Scientist: The binder covers a patch of strands and loops on an Imm33-like domain-containing protein from Pseudomonadota, where aromatic and aliphatic side chains lie among charged ones.

The target sequence is MRVRKEQSVCEWQGVTPDRPQSGSKVGIALGTLGLQPINGLRVKPENGTNGWYLWCGMEWSEADDFFSPLHVGHITDYLPEVVGYLDLPPGYRFYIDGNNFEDVWLDSELICT

The starting design, a 67-residue minibinder with three helices, is QSVAAAVAILFNLLAQLIMARRNGASREEIREIERRIEEYWAAADRTTDEMVDEYVERERRRRGLRR

Structure prediction before any mutation:
């Protein structure tokens, strides 16, 4: 699990938490589980999604079957390490690895239309 | 696995759209991805939580993932 001493990720980043709606879905790259690092990015929520895309390893793939839908409440069964990041609002990305490295940043191109 | 698979396709199209925007794809390319996304929204509306769970379990077994 990511080591953060005194604050939540949203407190650290100075943003208002944007909790994913109950029952909403993320895209998760099930075939990459177990690889490092763990990546996430969030776009604007649409139609039953909460905008999160999660994958492990270097880069995501353009394959038609790279991401699978997964209920946000089931993420702890697959990637418990990311749970503390899911309140980050649209536009945010994170990168975490097994050496306690953590990077969290706003990528404004994720929310540009 | 038909409607749940269509939701998986939708998620991958949404991911493709994200990547295309970041990589500076032409407006024509963006519009084509957006058009394909529209084809799958109806499947997303019809997909129940139970169908998603079943799809994920089948995908775990197919890929040999943690049980």
């Amino acid at each position: 699990m990511r080591v953060r001493k005194e604050q939540s990720v949203c407190e650290w980043q100075g943003v208002t938490p944007d909790r994913p709606q109950s029952g909403s879905k993320v895209g998760i790259a099930l075939g990459t589980l177990g690889l490092q690092p763990i990546n996430g990015l969030r776009v604007k929520p649409e139609n039953g999604t909460n905008g999160w895309y999660l994958w492990c390893g270097m880069e995501w793939s353009e394959a038609d079957d790279f991401f699978s839908p997964l209920h946000v409440g089931h993420i702890t069964d697959y990637l418990p390490e990311v749970v503390g990041y899911l309140d980050l609002p649209p536009g945010y990305r994170f990168y975490i690895d097994g050496n306690n490295f953590e990077d969290v940043w706003l990528d404004s191109e994720l929310i540009c239309t | 696995q038909s409607v749940a698979a269509a939701v998986a396709i939708l998620f991958n199209l949404l991911a493709q759209l994200i990547m295309a925007r970041r990589n500076g794809a032409s407006r024509e390319e963006i519009r084509e991805i957006e058009r394909r996304i529209e084809e799958y929204w109806a499947a997303a509306d019809r997909t129940t939580d139970e169908m998603v769970d079943e799809y994920v379990e089948r995908e775990r077994r197919r890929r040999g993932l943690r049980r």

How do they meet?

Colleague: Helix 1 lies across the target's Tyr53, Trp60 and Phe67, helix 2 touches its Asn47 loop, and helix 3 covers its strand from Pro69 to His71. All structures and binding effects here are computed, and would need confirming by experiment.

Scientist: The first trial changes Asn12 to Thr in helix 1 and Arg60 to Leu in helix 3. Asn12 hydrogen-bonds to the backbone of target Asp64, Phe66 and Phe67, while Arg60 rests against target Tyr78. Is affinity expected to increase?

Colleague: Yes, an increase is expected, and this becomes the parent sequence, the basis for further mutation and comparison. Thr12 keeps those bonds, and Leu60 touches target Leu30 as well as Tyr78. Leucine plausibly suits that nonpolar patch, though either mutation could be responsible.

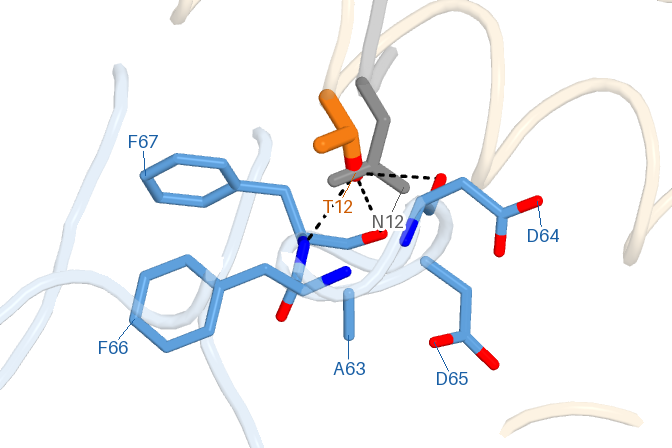
Asn12 to Thr is shown near target Asp64, Phe66 and Phe67, with the old side chain gray, the new one orange and target residues blue. The close-ups each come from a single predicted structure, whose polar contacts are dashed; the text counts only contacts that most of the models share.

Scientist: Trp41 in helix 2 touches target Asn47, and Val56 in helix 3 touches target Leu70. Does changing Trp41 to Tyr and Val56 to Ala do anything to binding?

Colleague: Yes, it weakens predicted binding, so the parent sequence stays. Tyr41 hydrogen-bonds to Asn47, but Ala56 scarcely reaches Leu70. Lost packing may contribute, though the effects aren't separated.

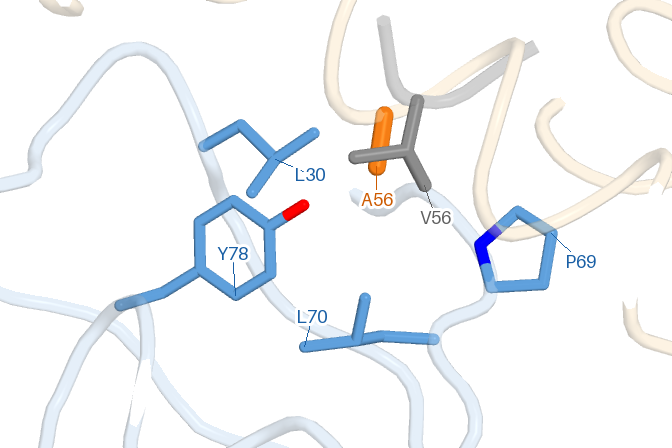
Val56 to Ala is shown near target Leu30, Leu70 and Tyr78.

Scientist: In helix 3, Val52 sits against target Lys25, Pro69 and His71, and Arg63 grazes target Gly31. Characterise Val52 to Thr with Arg63 to His.

Colleague: Modelled binding is impaired, and neither is kept. His63 rests on Gly31, while Thr52 loses Lys25. A hydroxyl may be unwelcome where valine offers a methyl, but the histidine could also matter.

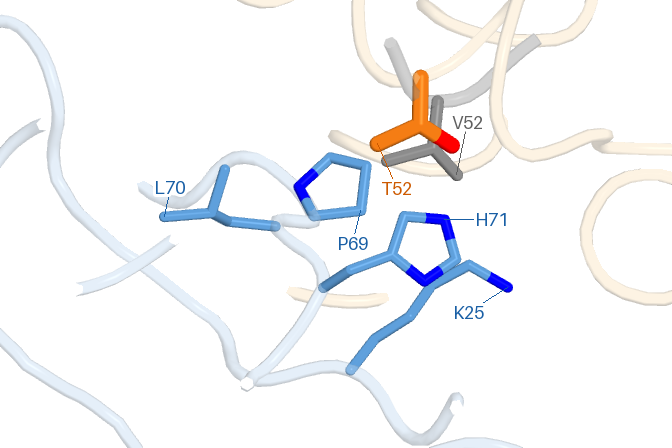
Val52 to Thr is shown near target Lys25, Pro69 and His71.

Scientist: Val7 in helix 1 contacts target Pro69. Should Val7 to Leu raise affinity?

Colleague: Yes, a rise is predicted, and Leu7 joins the parent sequence. It still contacts Pro69, and binder Ala44 now meets target Asn47. Leucine may fit the proline ring better, and it generally favors helices more than valine does.

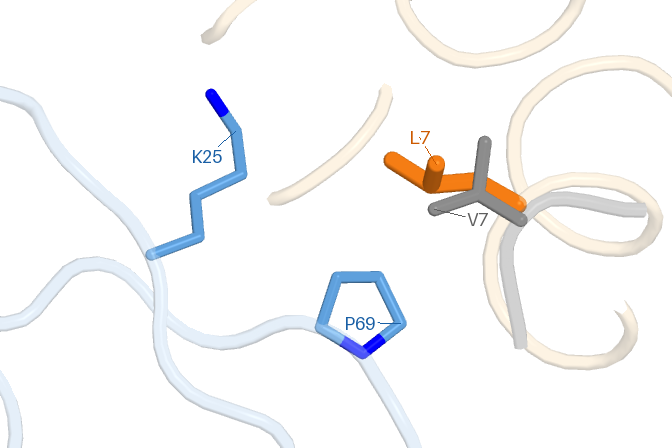
Val7 to Leu is shown near target Lys25 and Pro69.

Scientist: Take Thr12 to Ser, Trp41 to Tyr and Thr47 to Val. Thr12 now bonds to the backbone of target Phe66 and Phe67, Trp41 touches target Asn47, and Thr47, in a loop, has no stable contact. Does binding change?

Colleague: Yes, it is computed to weaken, so all are dropped. Ser12 bonds to target Asp64 and Phe67, Tyr41 only brushes target Glu46, and Val47 stays unengaged. Losing threonine's methyl or tryptophan's broad ring may loosen the fit.

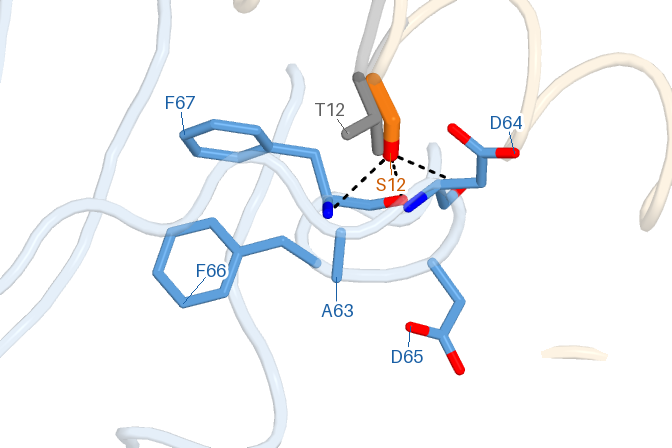
Thr12 to Ser is shown near target Asp64, Phe66 and Phe67.

Scientist: Arg66, in the binder's tail, lightly touches target Tyr78. How would you characterise Arg66 to Tyr?

Colleague: Predicted binding is essentially unchanged, and Arg66 stays. The tyrosine finds no lasting contact, suggesting a peripheral position.

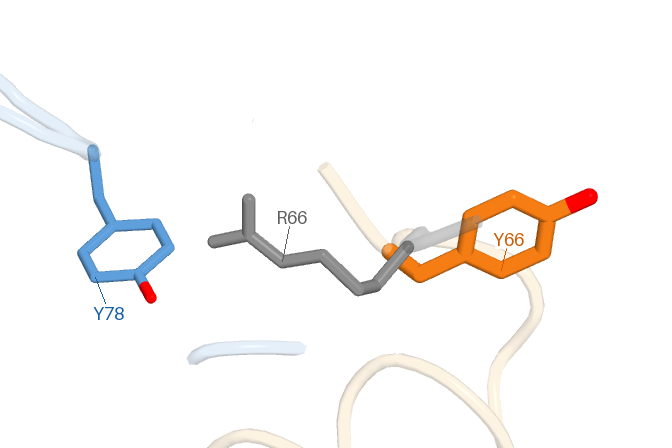
Arg66 to Tyr is shown near target Tyr78.

Scientist: Asp49 in helix 3 forms a salt bridge with target Lys25 and lies against target His71, bonding to it through its own backbone. Is Asp49 to Tyr expected to increase affinity?

Colleague: No; little change is expected, and Asp49 stays. Tyr49 loses the salt bridge but keeps the backbone bond, adding packing and a hydrogen bond with target His74. These may offset the loss.

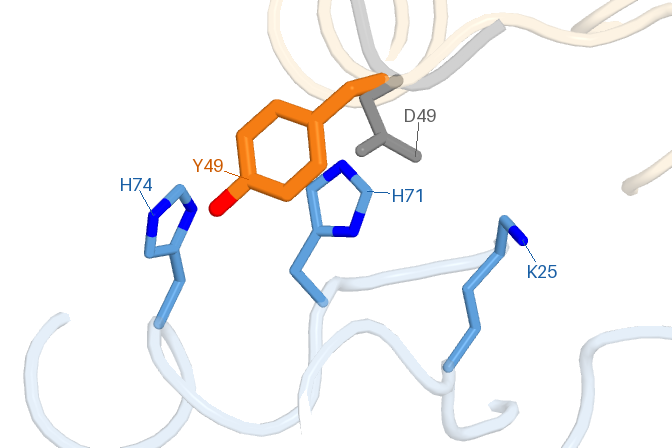
Asp49 to Tyr is shown near target Lys25, His71 and His74.

Scientist: Val56 now nestles against target Leu30 and Leu70. Does Val56 to Lys do anything at all?

Colleague: Yes, it greatly weakens predicted binding and is rejected. The variant cannot be placed reliably on the target, probably because a long, charged side chain suits those leucines poorly.

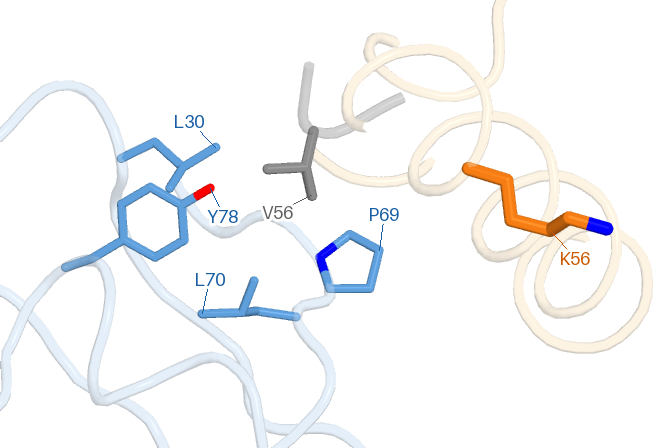
Val56 to Lys is overlaid on the earlier pose near target Leu30, Leu70 and Tyr78.

Scientist: Characterise Leu14 to Arg, Asp49 to Tyr and Val56 to Leu together. Leu14 in helix 1 skims target Glu46 and Tyr53, Asp49 engages target Lys25 and His71, and Val56 meets those same leucines.

Colleague: Modelled binding is severely impaired, with no dependable pose, and nothing carries forward. Tyr49 alone is tolerated, so suspicion falls on the charge at 14 or the bulk at 56.

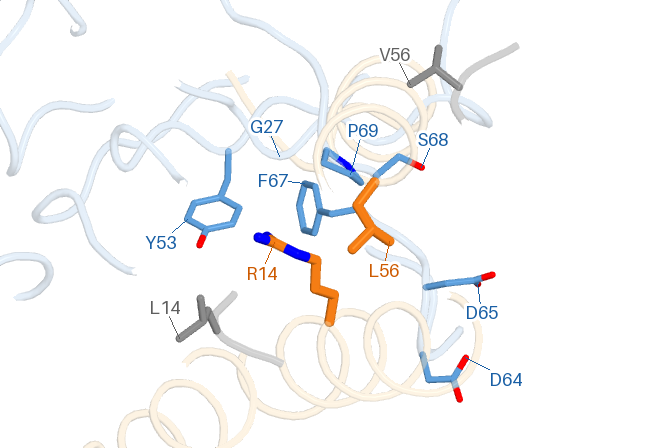
Val56 to Leu and Leu14 to Arg are overlaid on the earlier pose, with target Tyr53, Phe67 and Pro69.

Scientist: Would Asp49 to Leu, at that Lys25 and His71 contact, increase affinity?

Colleague: No; a large decrease is expected, so Asp49 remains. Leu49 touches target His71 and His74 but loses the salt bridge and backbone bond. Since tyrosine manages without the bridge, the missing hydrogen bonds seem the likelier cause.

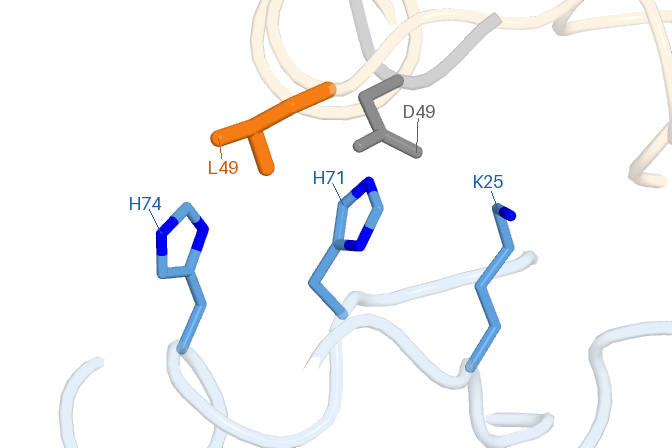
Asp49 to Leu is shown near target Lys25, His71 and His74.

Scientist: Arg21 in helix 1 has no stable contact, and Arg63 rests on target Gly31. Do Arg21 to Lys and Arg63 to Lys affect binding?

Colleague: Yes, they are predicted to weaken it sharply and are dropped. Lys21 stays free, Lys63 still meets Gly31, and binder Ala44 leaves target Asn47. The contacts don't explain so large a loss.

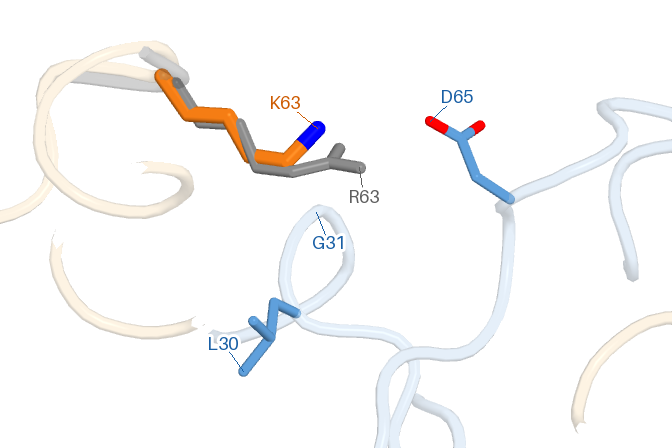
Arg63 to Lys is shown near target Leu30, Gly31 and Asp65.

Scientist: Arg22 in helix 1 forms a salt bridge with target Asp107, touches target Glu109 and lies near the target's positive Arg93. Characterise Arg22 to Ile.

Colleague: Computed binding is about the same, so the parent sequence stands. Ile22 contacts target Leu110. That packing and relief from repulsion may balance the lost bridge.

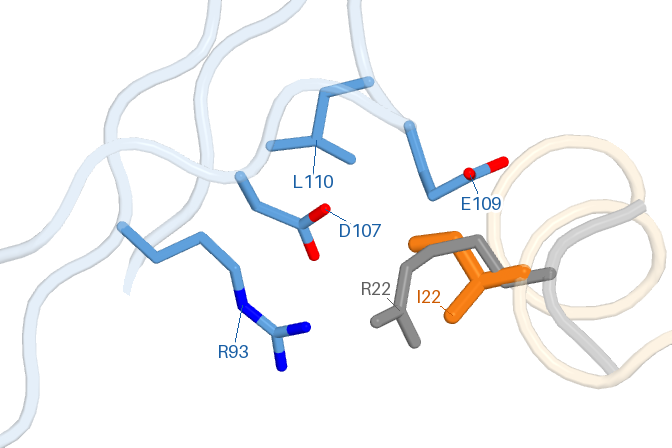
Arg22 to Ile is shown near target Arg93, Asp107 and Leu110.

Scientist: In helix 2, Arg36 grazes target Asp64 and Trp41 leans on target Asn47. Should Arg36 to His with Trp41 to Tyr increase affinity?

Colleague: No; a decrease is expected, and neither stays. His36 has no lasting contact, and Tyr41 keeps Asn47 while binder Ala44 loses it. Every variant with Tyr41 fares worse, hinting that tryptophan fits better, but that mutation never appears alone.

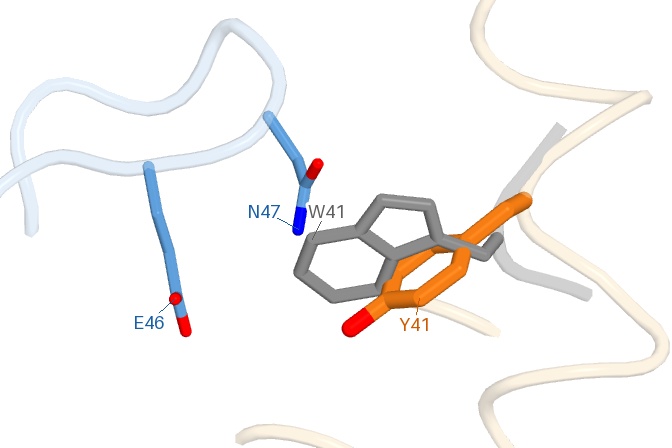
Trp41 to Tyr is shown near target Glu46 and Asn47.

Scientist: Along helix 1, Leu14 skims target Glu46 and Tyr53, Ile18 contacts target Val43 and Tyr53, and Arg22 pairs with target Asp107 near Arg93. Do Leu14 to Val, Ile18 to Ala and Arg22 to Asp change binding?

Colleague: Yes, they strengthen predicted binding, and all enter the parent sequence. Val14 settles against Tyr53, Ala18 barely reaches the target, and Asp22 bridges to Arg93, though near the negative Asp107. Binder Phe11 gains contact with Tyr53, and binder Met19 with target Leu41. Smaller side chains may let the helix seat better, but no single mutation can take the credit.

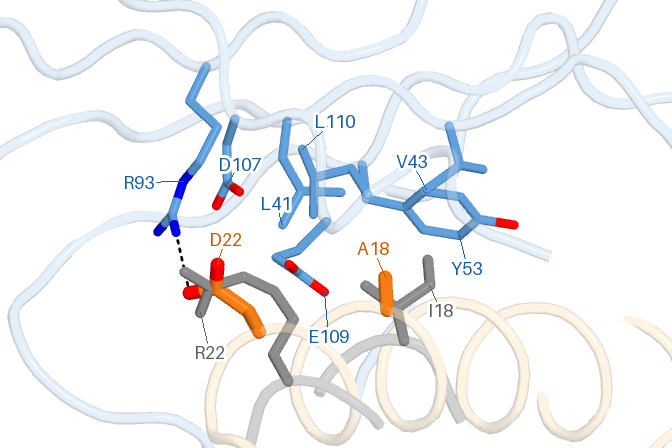
Arg22 to Asp and Ile18 to Ala are shown near target Val43, Tyr53, Arg93 and Asp107.

Scientist: Val3, early in helix 1, has no stable contact, while Val14 touches target Tyr53. Characterise Val3 to Pro with Val14 to Leu.

Colleague: Predicted binding is roughly unchanged, and neither is adopted. Pro3 stays unengaged and Leu14 only skims Tyr53, suggesting that valine at 14 isn't essential to the previous gain.

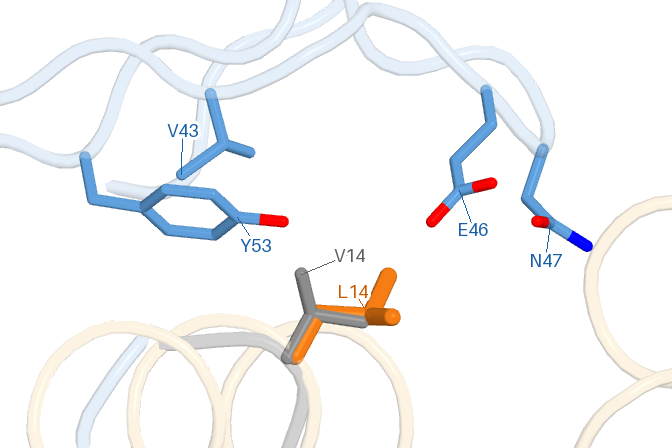
Val14 to Leu is shown near target Glu46 and Tyr53.

Scientist: Ile9 in helix 1 contacts target Asp64, Arg21 brushes target Glu109 and Cys112, and Tyr55 in helix 3 covers target Ser68 and Pro69. Would Ile9 to Thr, Arg21 to Tyr and Tyr55 to Asn raise affinity?

Colleague: No; a large fall is expected, so the parent sequence holds. All three new residues make only glancing contact. Losing the aromatic ring against Pro69 is one plausible cause among these changes.

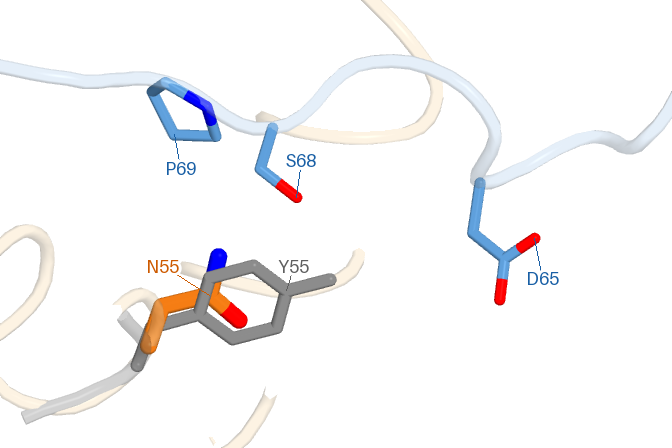
Tyr55 to Asn is shown near target Ser68 and Pro69.

Scientist: Do Val3 to Pro, Asp22 to Arg and, in helix 2, Glu29 to Arg do anything? Of the old residues, only Asp22 steadily engages the target, at Arg93.

Colleague: Not really; they are predicted to be neutral and aren't kept. Pro3 and Arg29 stay free, and Arg22 bridges to target Asp107 instead. With both charges nearby, position 22 apparently accepts either.

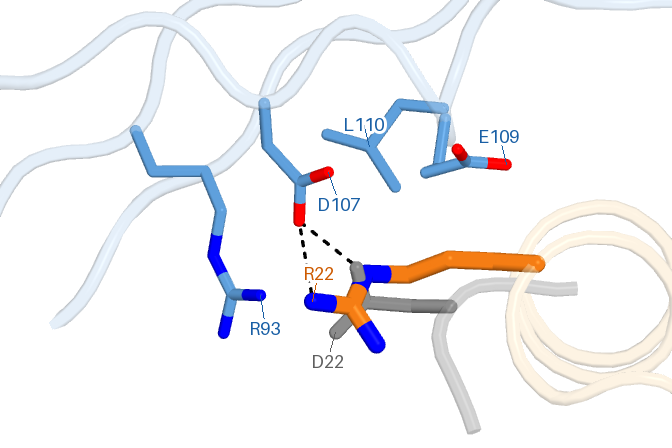
Asp22 to Arg is shown near target Arg93, Asp107 and Glu109.

Scientist: Characterise Ala8 to Asn, Arg21 to Tyr and Trp41 to Phe. Ala8 in helix 1 lightly touches the target between Asp64 and Pro69, Arg21 brushes target Glu109 and Cys112, and Trp41 meets target Asn47.

Colleague: Modelled binding is badly impaired, and all are discarded. No trustworthy pose emerges. Asparagine may crowd a space that suits alanine, though the other mutations could contribute.

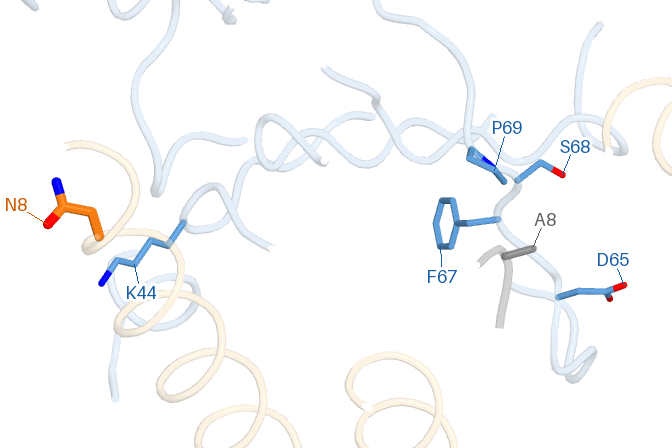
Ala8 to Asn is overlaid on the earlier pose near target Asp65, Phe67 and Pro69.

Scientist: Phe11 in helix 1 sits among target Lys25, Val26, Gly27, Thr49, Tyr53 and Pro69. Is Phe11 to Trp expected to increase affinity?

Colleague: No; a large decrease is expected, and Phe11 stays. The binder shifts, leaving Trp11 against target Tyr53 and Phe67. The larger ring probably doesn't fit the original pocket.

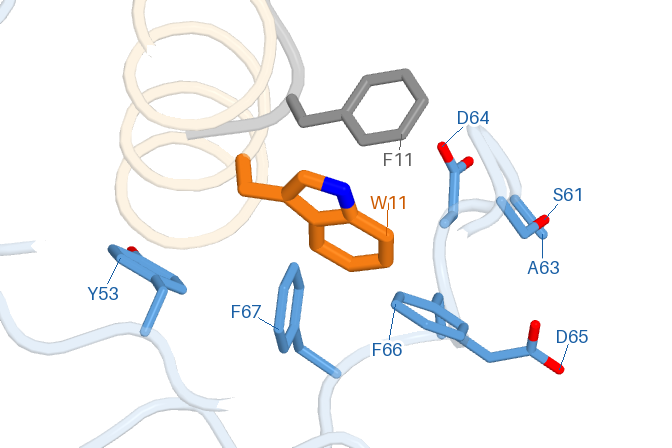
Phe11 to Trp is shown near target Tyr53 and Phe67, with the old binder overlaid on the new pose.

Scientist: Which design ranks best overall?

Colleague: The one carrying Leu7, Thr12, Val14, Ala18, Asp22 and Leu60. It is predicted to bind far better than the start, with a confidently modelled interface.

Its sequence is QSVAAALAILFTLVAQLAMARDNGASREEIREIERRIEEYWAAADRTTDEMVDEYVERELRRRGLRR

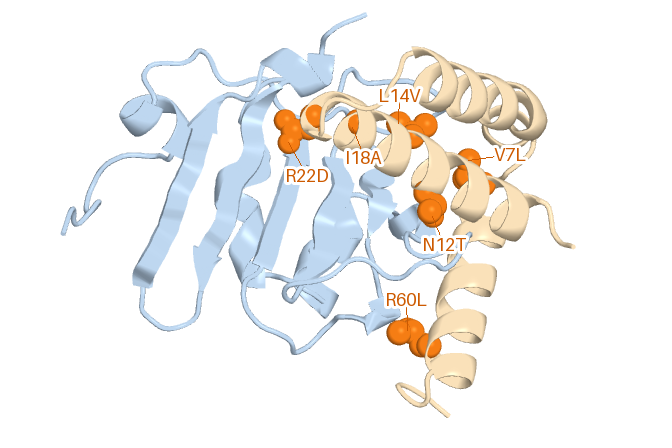
The final complex shows the target in pale blue and the binder in pale orange, with side chains that differ from the start as orange spheres.

Scientist: So what does this target want from a binder?

Colleague: The predictions favor closely fitted nonpolar side chains supported by hydrogen bonds. On helix 1, that means Phe11 in its pocket, Leu7 on target Pro69, and Thr12 bonding to the backbone of the target's Asp64 to Phe67 loop. Small residues at 8, 15 and 18 accompany the best fit, though none is tested alone. On helix 3, they favor Val52 and Tyr55 around target Pro69, Val56 on target Leu70, Leu60 by target Leu30 and Tyr78, and a residue at 49 that preserves the backbone bond to target His71. Binder positions 3, 22 and 66 appear permissive.

The clearest things to avoid are tryptophan at 11, leucine at 49 and lysine at 56. With less certainty, because those mutations come in groups, the predictions also favor keeping the binder's Trp41, Arg21 and Arg63, and avoiding polar replacements at 52 and 55 or a change of size at 56.